A surface built from helices poses a mixed chemical problem: its greasy side chains favor burial, while the charged and polar groups among them need either water or a partner. The target here is the flagellar protein FliT from Pseudomonadota, and the binder is a helical minibinder of 84 residues.

The target sequence is MGAPQVIANYESLSALTGQMLEAAKDGEWDQLISIEQQCSELVAAMKLLDAETMLDEAANQLKKQLISKILSEDAEIRKRVQTWMSQLELSMQSNRQEQRLLHAYGA

The starting binder sequence is DEKEFEELLKQAEKLKKEAIELLKELKENGPDDKEAKLKRRIAKAILAHVKIVLKIFGLDGDLEELEEAADEIEEEEEEEKKKK

The predicted pose of the binder on its target:
């Protein structure tokens, strides 16, 4: 049956997005990239099924709730990625400045 | 309903803009550092995931178009080097 499978696909996408968020929280960036590839494969399948499936009002409301959750988790993932990148850049700059000062004073 | 769809669309557009800015930052950081390569891979994965969400709303063309333009620039640079 088509409608239960469409909703199951959105539930799977929501679960994968949650796993991406946990990877971002843990700094497991290779895992985040791997999970995203699974998301891409799932969305390709969802497009075909979604086009052939009619959803009743209750299913459409659940679909919207799942999409809203996915969007919220995407925003959090991106914020954590940007924070990590900024912290890494600042740490690298600080280390280089500290090394220069040590060379100047270490004589 | 229609109001919920508009709010979801606005959230998706905001994420799209933030993802595009991340891609621009990575194009400026250079390719050689091991950590810059990791940042680029993560950013591309995030952009791909935002694109997936935008496909649900039919908005993936804008993000896909930007990524295609960035890839074309890299291909043009390599083509010019090969032509000499």
């Amino acid at each position: 049956m088509g409608a239960p499978q469409v909703i199951a696909n959105y539930e799977s996408l929501s679960a994968l997005t949650g796993q991406m968020l946990e990877a971002a929280k843990d700094g497991e960036w290779d895992q985040l990239i791997s999970i995203e590839q699974q998301c891409s494969e799932l969305v390709a399948a969802m497009k075909l099924l979604d086009a052939e499936t009619m959803l009743d009002e209750a299913a459409n409301q659940l679909k919207k709730q799942l999409i809203s959750k996915i969007l919220s988790e995407d925003a959090e993932i991106r914020k954590r990625v940007q924070t990590w990148m900024s912290q890494l850049e600042l740490s690298m700059q600080s280390n280089r400045q500290e090394q220069r000062l040590l060379h100047a004073y270490g004589a | 309903d229609e109001k919920e769809f508009e709010e979801l669309l606005k959230q998706a557009e905001k994420l799209k803009k933030e993802a595009i800015e991340l891609l621009k930052e990575l194009k400026e950081n250079g390719p050689d550092d091991k950590e810059a390569k990791l940042k680029r891979r993560i950013a591309k994965a995030i952009l791909a995931h935002v694109k997936i969400v935008l496909k649900i709303f039919g908005l993936d063309g804008d993000l896909e178009e930007l990524e295609e333009a960035a890839d074309e620039i890299e291909e043009e640079e390599e083509e010019e080097k090969k032509k000499k």

Every structure and binding change here comes from computation, with nothing measured. Each round mutates the baseline, meaning the best design so far. At first this is the starting binder, which the model cannot place reliably on FliT.

Can you tell me whether E35A+R41I affects how the binder binds FliT? It seems to: predicted binding weakens. Both mutations swap a charged side chain on the binder's second helix for a nonpolar one. Neither design has a dependable pose, so contacts cannot explain the drop, and the baseline stays.

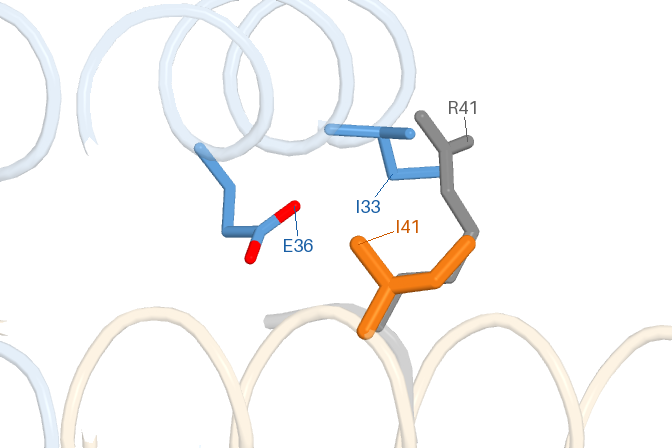
R41I near target Ile33 and Glu36, with the old binder laid onto the new pose; in close-ups the old side chain is gray, the new one orange and target residues blue. Only one of the repeated predictions is pictured each time, with dashes for its possible hydrogen bonds; some don't hold up in repeat predictions, and the text doesn't count them.

Can I order E25K+I42V without worrying about losing binding? Yes, binding is predicted to improve, and both mutations enter the baseline. A credible pose now appears, with binder Val42, on the second helix, nestled among target Trp29, Ile33, Val81 and Trp84. Binder Lys25, on the first helix, has no consistent partner. The smaller valine may suit this hydrophobic cluster, though the charge reversal could also contribute.

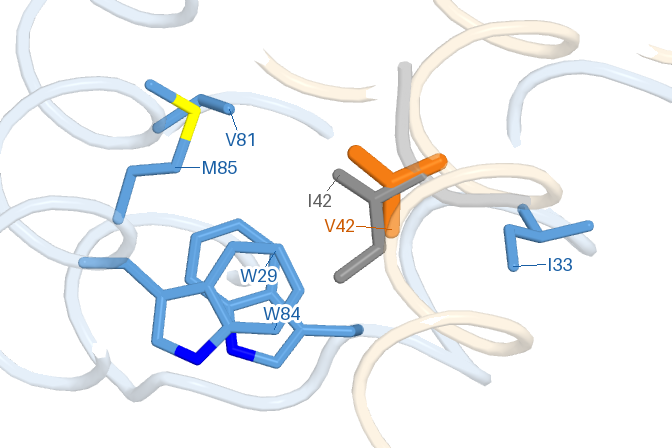
I42V with target Trp29, Ile33, Val81, Trp84 and Met85.

Is this binder improved by E4K+L38F? It appears not; modelled binding worsens, and the pair is dropped. Binder Glu4 hydrogen-bonds to target Gln61, whereas lysine finds no lasting contact. Phe38 keeps the leucine's contacts with target Trp29 and Trp84 and also reaches Asp30, which loses its salt bridge to binder Arg41. The ring may crowd that bridge, but either mutation could be responsible.

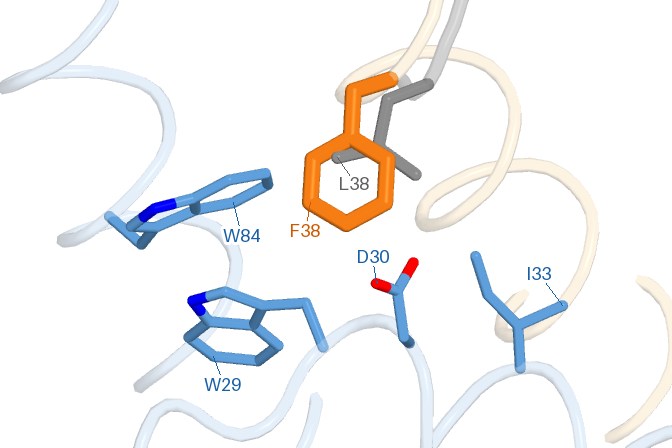
L38F with target Trp29, Asp30, Ile33 and Trp84.

Does D1V+A48D compromise binding relative to the baseline? No, it matches it in the prediction, and the baseline stands. At the binder's N-terminus, valine gives up the aspartate's glancing contact with target Lys64. On the second helix, Asp48 puts a negative charge beside target Glu36, where alanine simply rested. Binder Leu15 also gains contact with target Leu71. Any repulsion from Glu36 seems mild or offset.

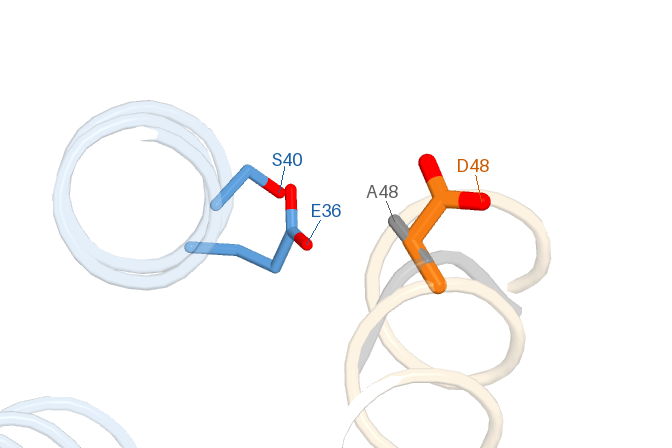
A48D with target Glu36 and Ser40.

Would you say L26E+A45L affects binding? It seems to: predicted binding weakens sharply, no reliable pose remains, and the pair is discarded. Binder Leu26 has no regular target contact in the baseline, while Ala45 lies against target Ile33 and Glu36. Leucine may be too large for that spot, although a new charge at position 26 could also disturb the binder's fold.

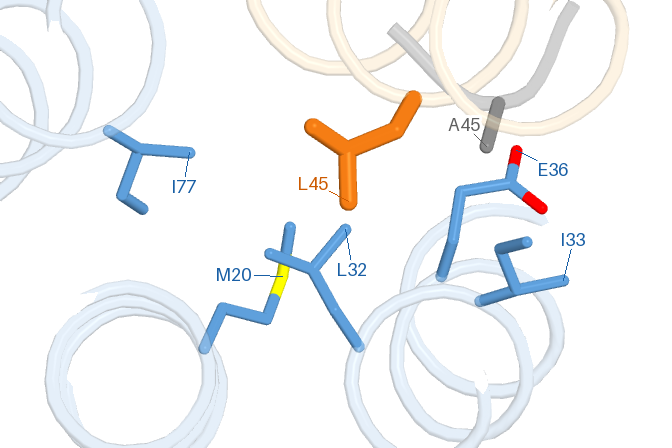
A45L with target Met20, Leu32, Ile33, Glu36 and Ile77.

Can I order L8I without risking binding? Yes, predicted binding holds steady, though the baseline keeps leucine. This first-helix side chain moves from target Ser68 and Leu71 to Lys64 and Ile67, while binder Ile46 loses touch with target Arg78. The patch seems to accept either hydrophobic shape.

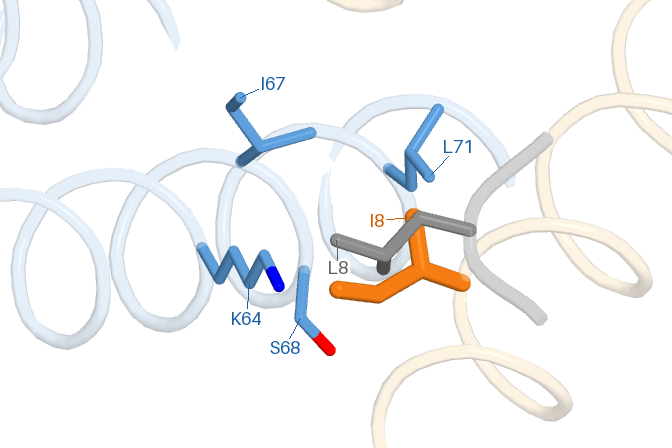
L8I with target Lys64, Ile67, Ser68 and Leu71.

Is the binder improved by K25E+A45L? It appears not; computed binding is far worse, and the baseline is unchanged. Binder Lys25, which has no steady partner, reverts to glutamate, and leucine again replaces the alanine facing target Ile33 and Glu36. The pose becomes unreliable once more. Two such results sharing A45L suggest a lack of room there, though that mutation is never tested alone.

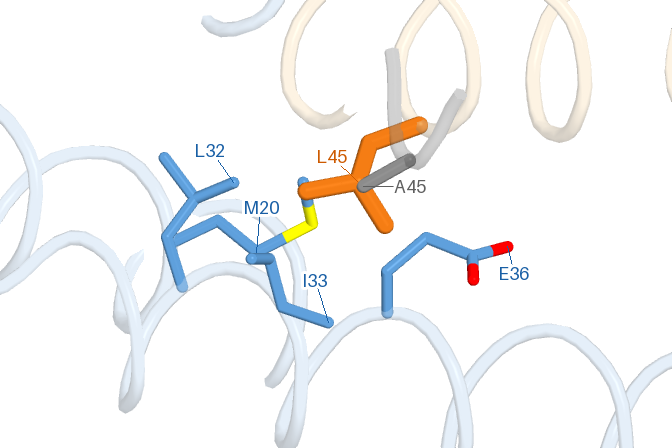
A45L with target Met20, Leu32, Ile33 and Glu36, the variant laid onto the earlier design's pose.

Does D1S+V53I compromise binding? No, it is a predicted improvement and becomes the baseline. Binder Ser1 makes a backbone hydrogen bond with target Lys64, which aspartate only grazed. On the second helix, Ile53 keeps the valine's contact with target Leu71 and extends to Ile70 and Asp74. The extra carbon plausibly fills spare room, but the two mutations share the credit.

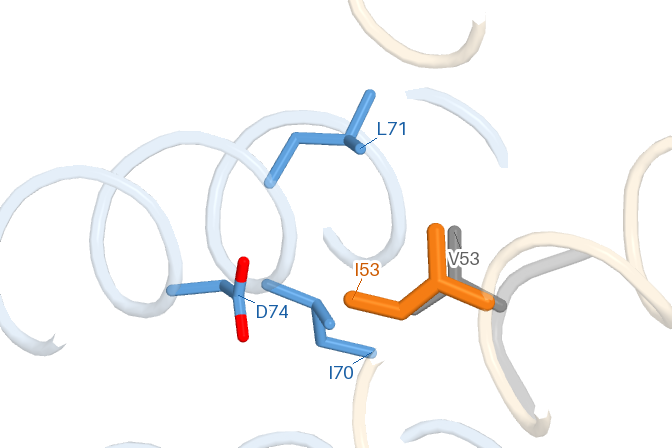
V53I with target Ile70, Leu71 and Asp74.

Can you tell me whether A48K affects binding? It doesn't appear to in the model, so alanine stays. Binder Lys48 leans on target Glu36 as alanine does, without forming a salt bridge. Since aspartate also passes here with little net effect, this position probably lies at the rim, where water can accommodate either charge.

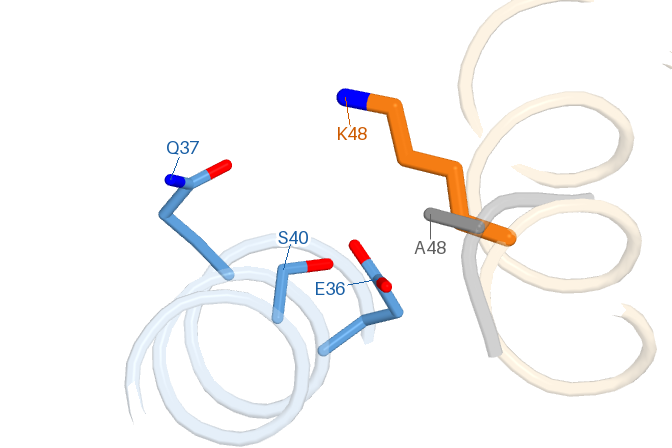
A48K with target Glu36, Gln37 and Ser40.

Is E35D safe to order without losing binding? Yes, the model expects binding to improve, and the baseline takes Asp35. This lone mutation shortens an acidic side chain near the start of the binder's second helix. Both versions just brush target Trp84, so the contacts do not explain the gain.

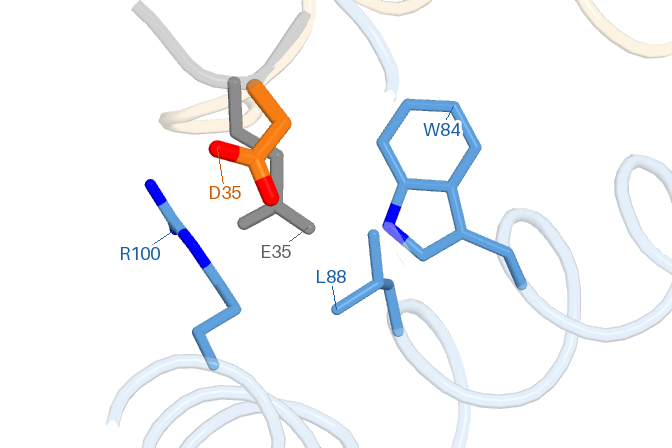
E35D with target Trp84, Leu88 and Arg100.

Is this binder improved by I52K? It appears not; predicted binding worsens, and isoleucine stays. Binder Lys52 retains contact with target Cys39 and Val43, adding a salt bridge to Glu36 and a hydrogen bond to Ser40. Nearby, binder Ala48, His49 and Ile56 lose contact with target Glu36, Cys39 and Ile67, respectively. Despite other gains, including a salt bridge from binder Asp60 to target Lys47, fitting in the long lysine may cost more than it returns.

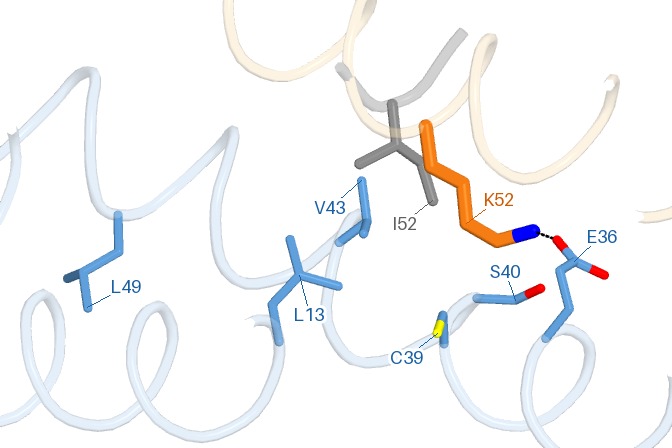
I52K with target Leu13, Glu36, Cys39, Ser40, Val43 and Leu49.

Does L8F+F57L compromise binding relative to the baseline? No, the two are predicted to be about level, and the baseline is retained. Binder Phe8 adds target Ile67 to the leucine's partners, Ser68 and Leu71. Binder Leu57 only skims Ile67, where phenylalanine covered both it and Leu71. Contacts from binder Leu15 to target Arg78 and binder His49 to target Asp74 also lapse. One ring may be compensating for the other on the same patch.

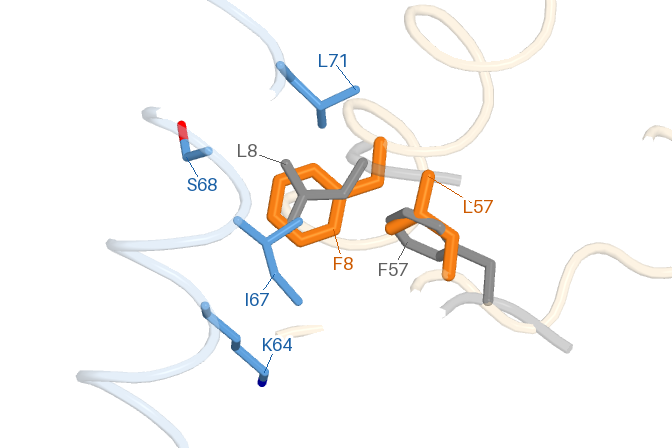
L8F+F57L with target Lys64, Ile67, Ser68 and Leu71.

Would you say E4L+R41Y affects binding? It seems to: modelled binding falls steeply, the pose becomes uncertain, and neither mutation is kept. In the baseline, binder Glu4 forms a salt bridge with target Lys64, while binder Arg41 forms one with Asp30 and rests against Ile33. Uncharged replacements can make neither bridge, a likely reason for the loss, though their shares cannot be separated.

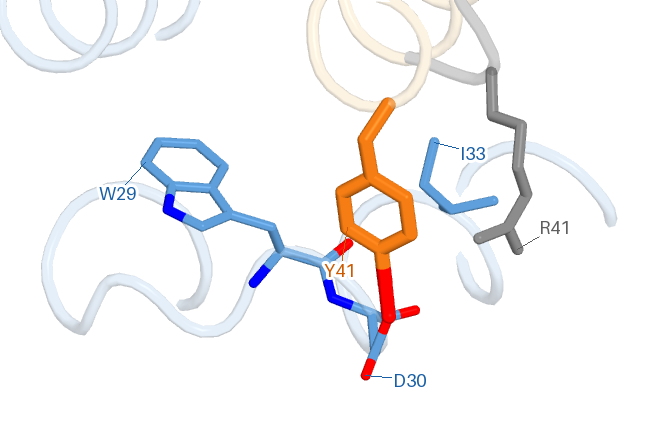
R41Y with target Trp29, Asp30 and Ile33.

Can I order D35G+V42P without worrying about binding? No, binding is predicted to drop, so the baseline stays. The pose shifts: binder Gly35 grazes target Leu88 and Met92 instead of Trp84, and Pro42 keeps Trp29, Val81 and Trp84 but loses Ile33. Binder Leu38 also leaves target Trp29, while binder Lys39 gains a salt bridge to Glu89. Glycine and proline both tend to destabilize helices, which may unsettle this stretch.

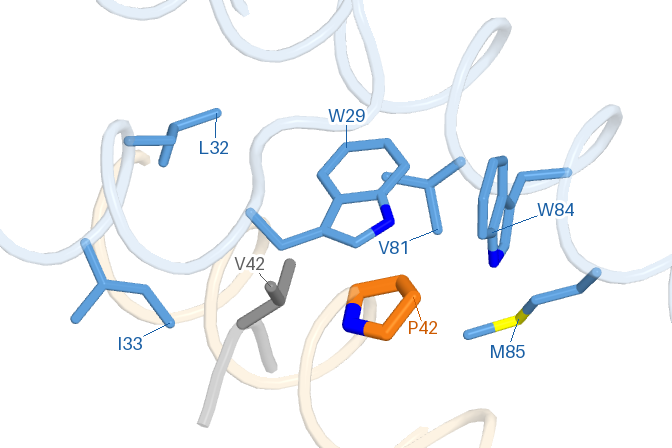
V42P with target Trp29, Leu32, Ile33, Val81, Trp84 and Met85.

Is the binder improved by L8F+A19D? It appears not; computed binding worsens, and the pair is set aside. Binder Phe8 again adds target Ile67 to Ser68 and Leu71. Binder Asp19, replacing a first-helix alanine with no regular partner, forms a salt bridge with target Arg78, but binder Ile46 loses its contact with that arginine. The acid may draw Arg78 away from useful packing, although its effect is not isolated.

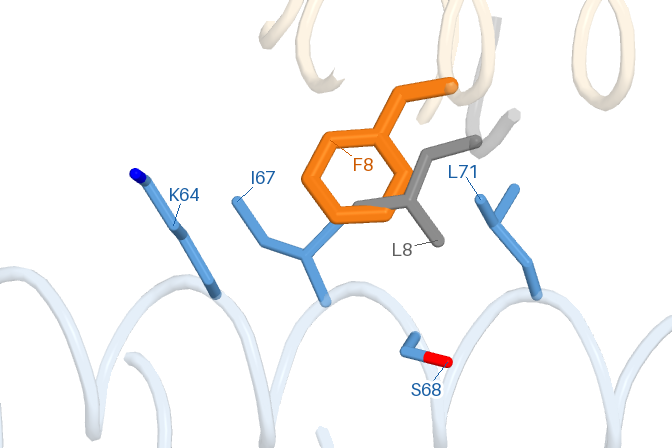
L8F with target Lys64, Ile67, Ser68 and Leu71.

Does D35N+I53F compromise binding? Yes, in the prediction it does, and the baseline holds. Binder Asn35 drops the aspartate's charge and meets target Leu88 instead of brushing Trp84. Phe53 touches the same target Ile70, Leu71 and Asp74 as isoleucine, while binder Ile56 loses target Ile67 and binder Leu22 loses Gln82. The ring may be too bulky, or the missing charge may matter.

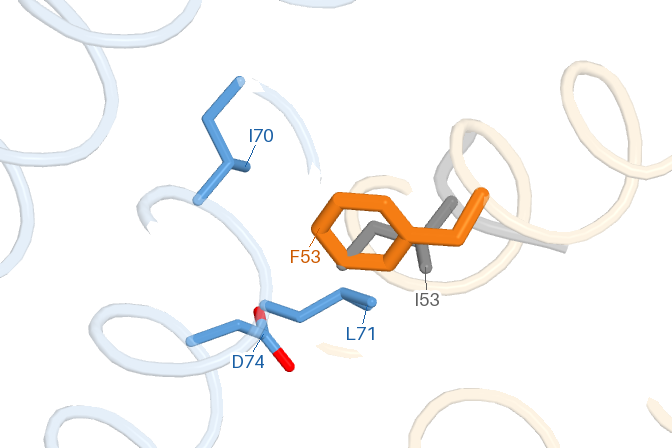
I53F with target Ile70, Leu71 and Asp74.

Can you tell me whether D33T+V42D affects binding? It seems to: predicted binding weakens greatly, with no trustworthy pose, and the pair is rejected. Binder Asp33 sits in a loop without a steady target contact, whereas Val42 is surrounded by target Trp29, Ile33, Val81 and Trp84. Burying a carboxylate among those nonpolar side chains is costly, making V42D the likelier cause.

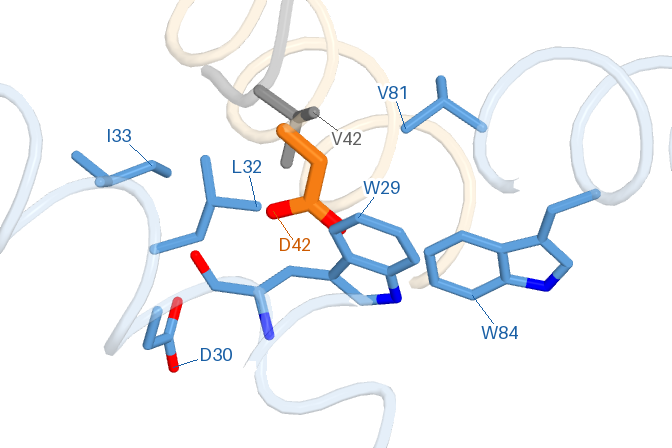
V42D with target Trp29, Asp30, Leu32, Ile33, Val81 and Trp84.

Can I order K39L+I52N without fear of losing binding? Yes, binding is expected to improve, and both mutations join the baseline. Binder Leu39 gives target Trp84 and Met85 a nonpolar partner, releasing the lysine's contact with Leu88. Binder Asn52 leaves target Cys39, keeps Val43 and hydrogen-bonds to Glu36 and Ser40. The pose shifts, and binder Glu18 trades its salt bridge with target Arg78 for a hydrogen bond to Gln82. A compact amide may fit position 52 better than lysine, but Leu39 could equally account for the gain.

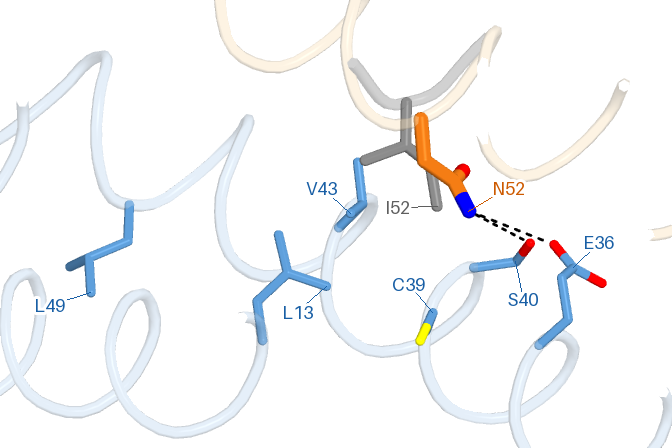
I52N with target Leu13, Glu36, Cys39, Ser40, Val43 and Leu49.

Is this binder improved by L15R? It appears not; predicted binding is much worse, and leucine stays. Binder Leu15 lies against target Arg78 and Val81. Arginine instead touches Ala75, forms a salt bridge with Asp74 and hydrogen-bonds to the Leu71 backbone, but brings its positive charge close to Arg78. Binder Glu18 loses target Gln82, and binder Leu22 loses Leu88 and Glu89. Repulsion and lost packing probably outweigh the new polar bonds.

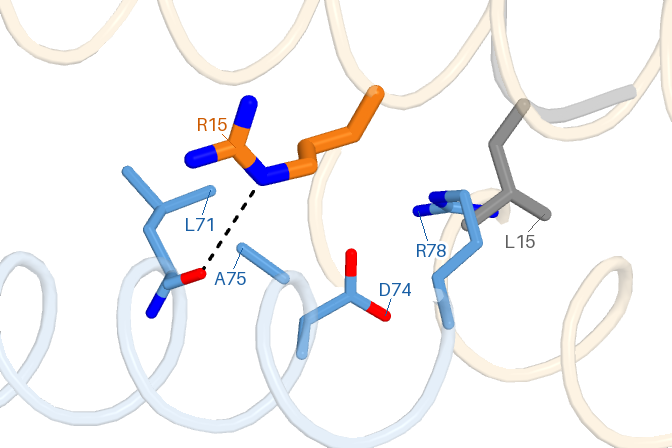
L15R with target Leu71, Asp74, Ala75 and Arg78.

The best design overall carries D1S+E25K+E35D+K39L+I42V+I52N+V53I. Its predicted binding is far better than that of the starting binder, and its modelled interface is confident.

The final sequence is SEKEFEELLKQAEKLKKEAIELLKKLKENGPDDKDAKLLRRVAKAILAHVKNILKIFGLDGDLEELEEAADEIEEEEEEEKKKK

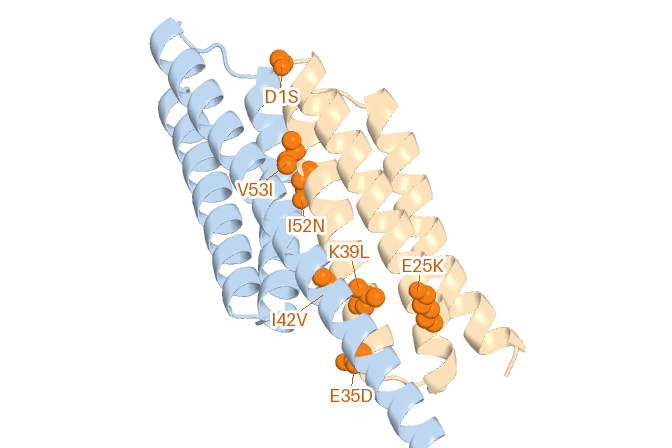
The whole final complex, with the target pale blue, the binder pale orange and side chains that differ from the start as orange spheres.

The predictions favor a binder whose second helix carries most of the interface with modestly sized side chains. Binder Val42, flanked by Leu38 and Leu39, covers the hydrophobic cluster around target Trp29 and Trp84. Position 45 seems to need something as small as alanine, Ile46 meets target Leu32, Arg78 and Val81, and aliphatic Ile53 suits target Ile70 and Leu71. On the first helix, nonpolar Leu15 lies against target Arg78 and Val81, and Leu22 against Met85 and Leu88.

Around this core, the modelled interface uses matched polar groups: binder Arg41 with target Asp30, His49 with Thr17, Asn52 with Glu36 and Ser40, and Glu18 with Gln82. Binder Lys25 and Glu28 form salt bridges with target Glu89 and Arg96, respectively. Aspartate is preferred to glutamate at binder position 35, while position 48 tolerates either charge and position 8 accepts different hydrophobic shapes.

The clearest things to avoid, by these predictions, are arginine at binder position 15 and lysine at 52, both of which gain a salt bridge yet lower computed binding. Paired mutations also argue, less directly, against an acid or proline at 42, extra bulk at 45, a ring at 38 or 53, and removing the charge at 41.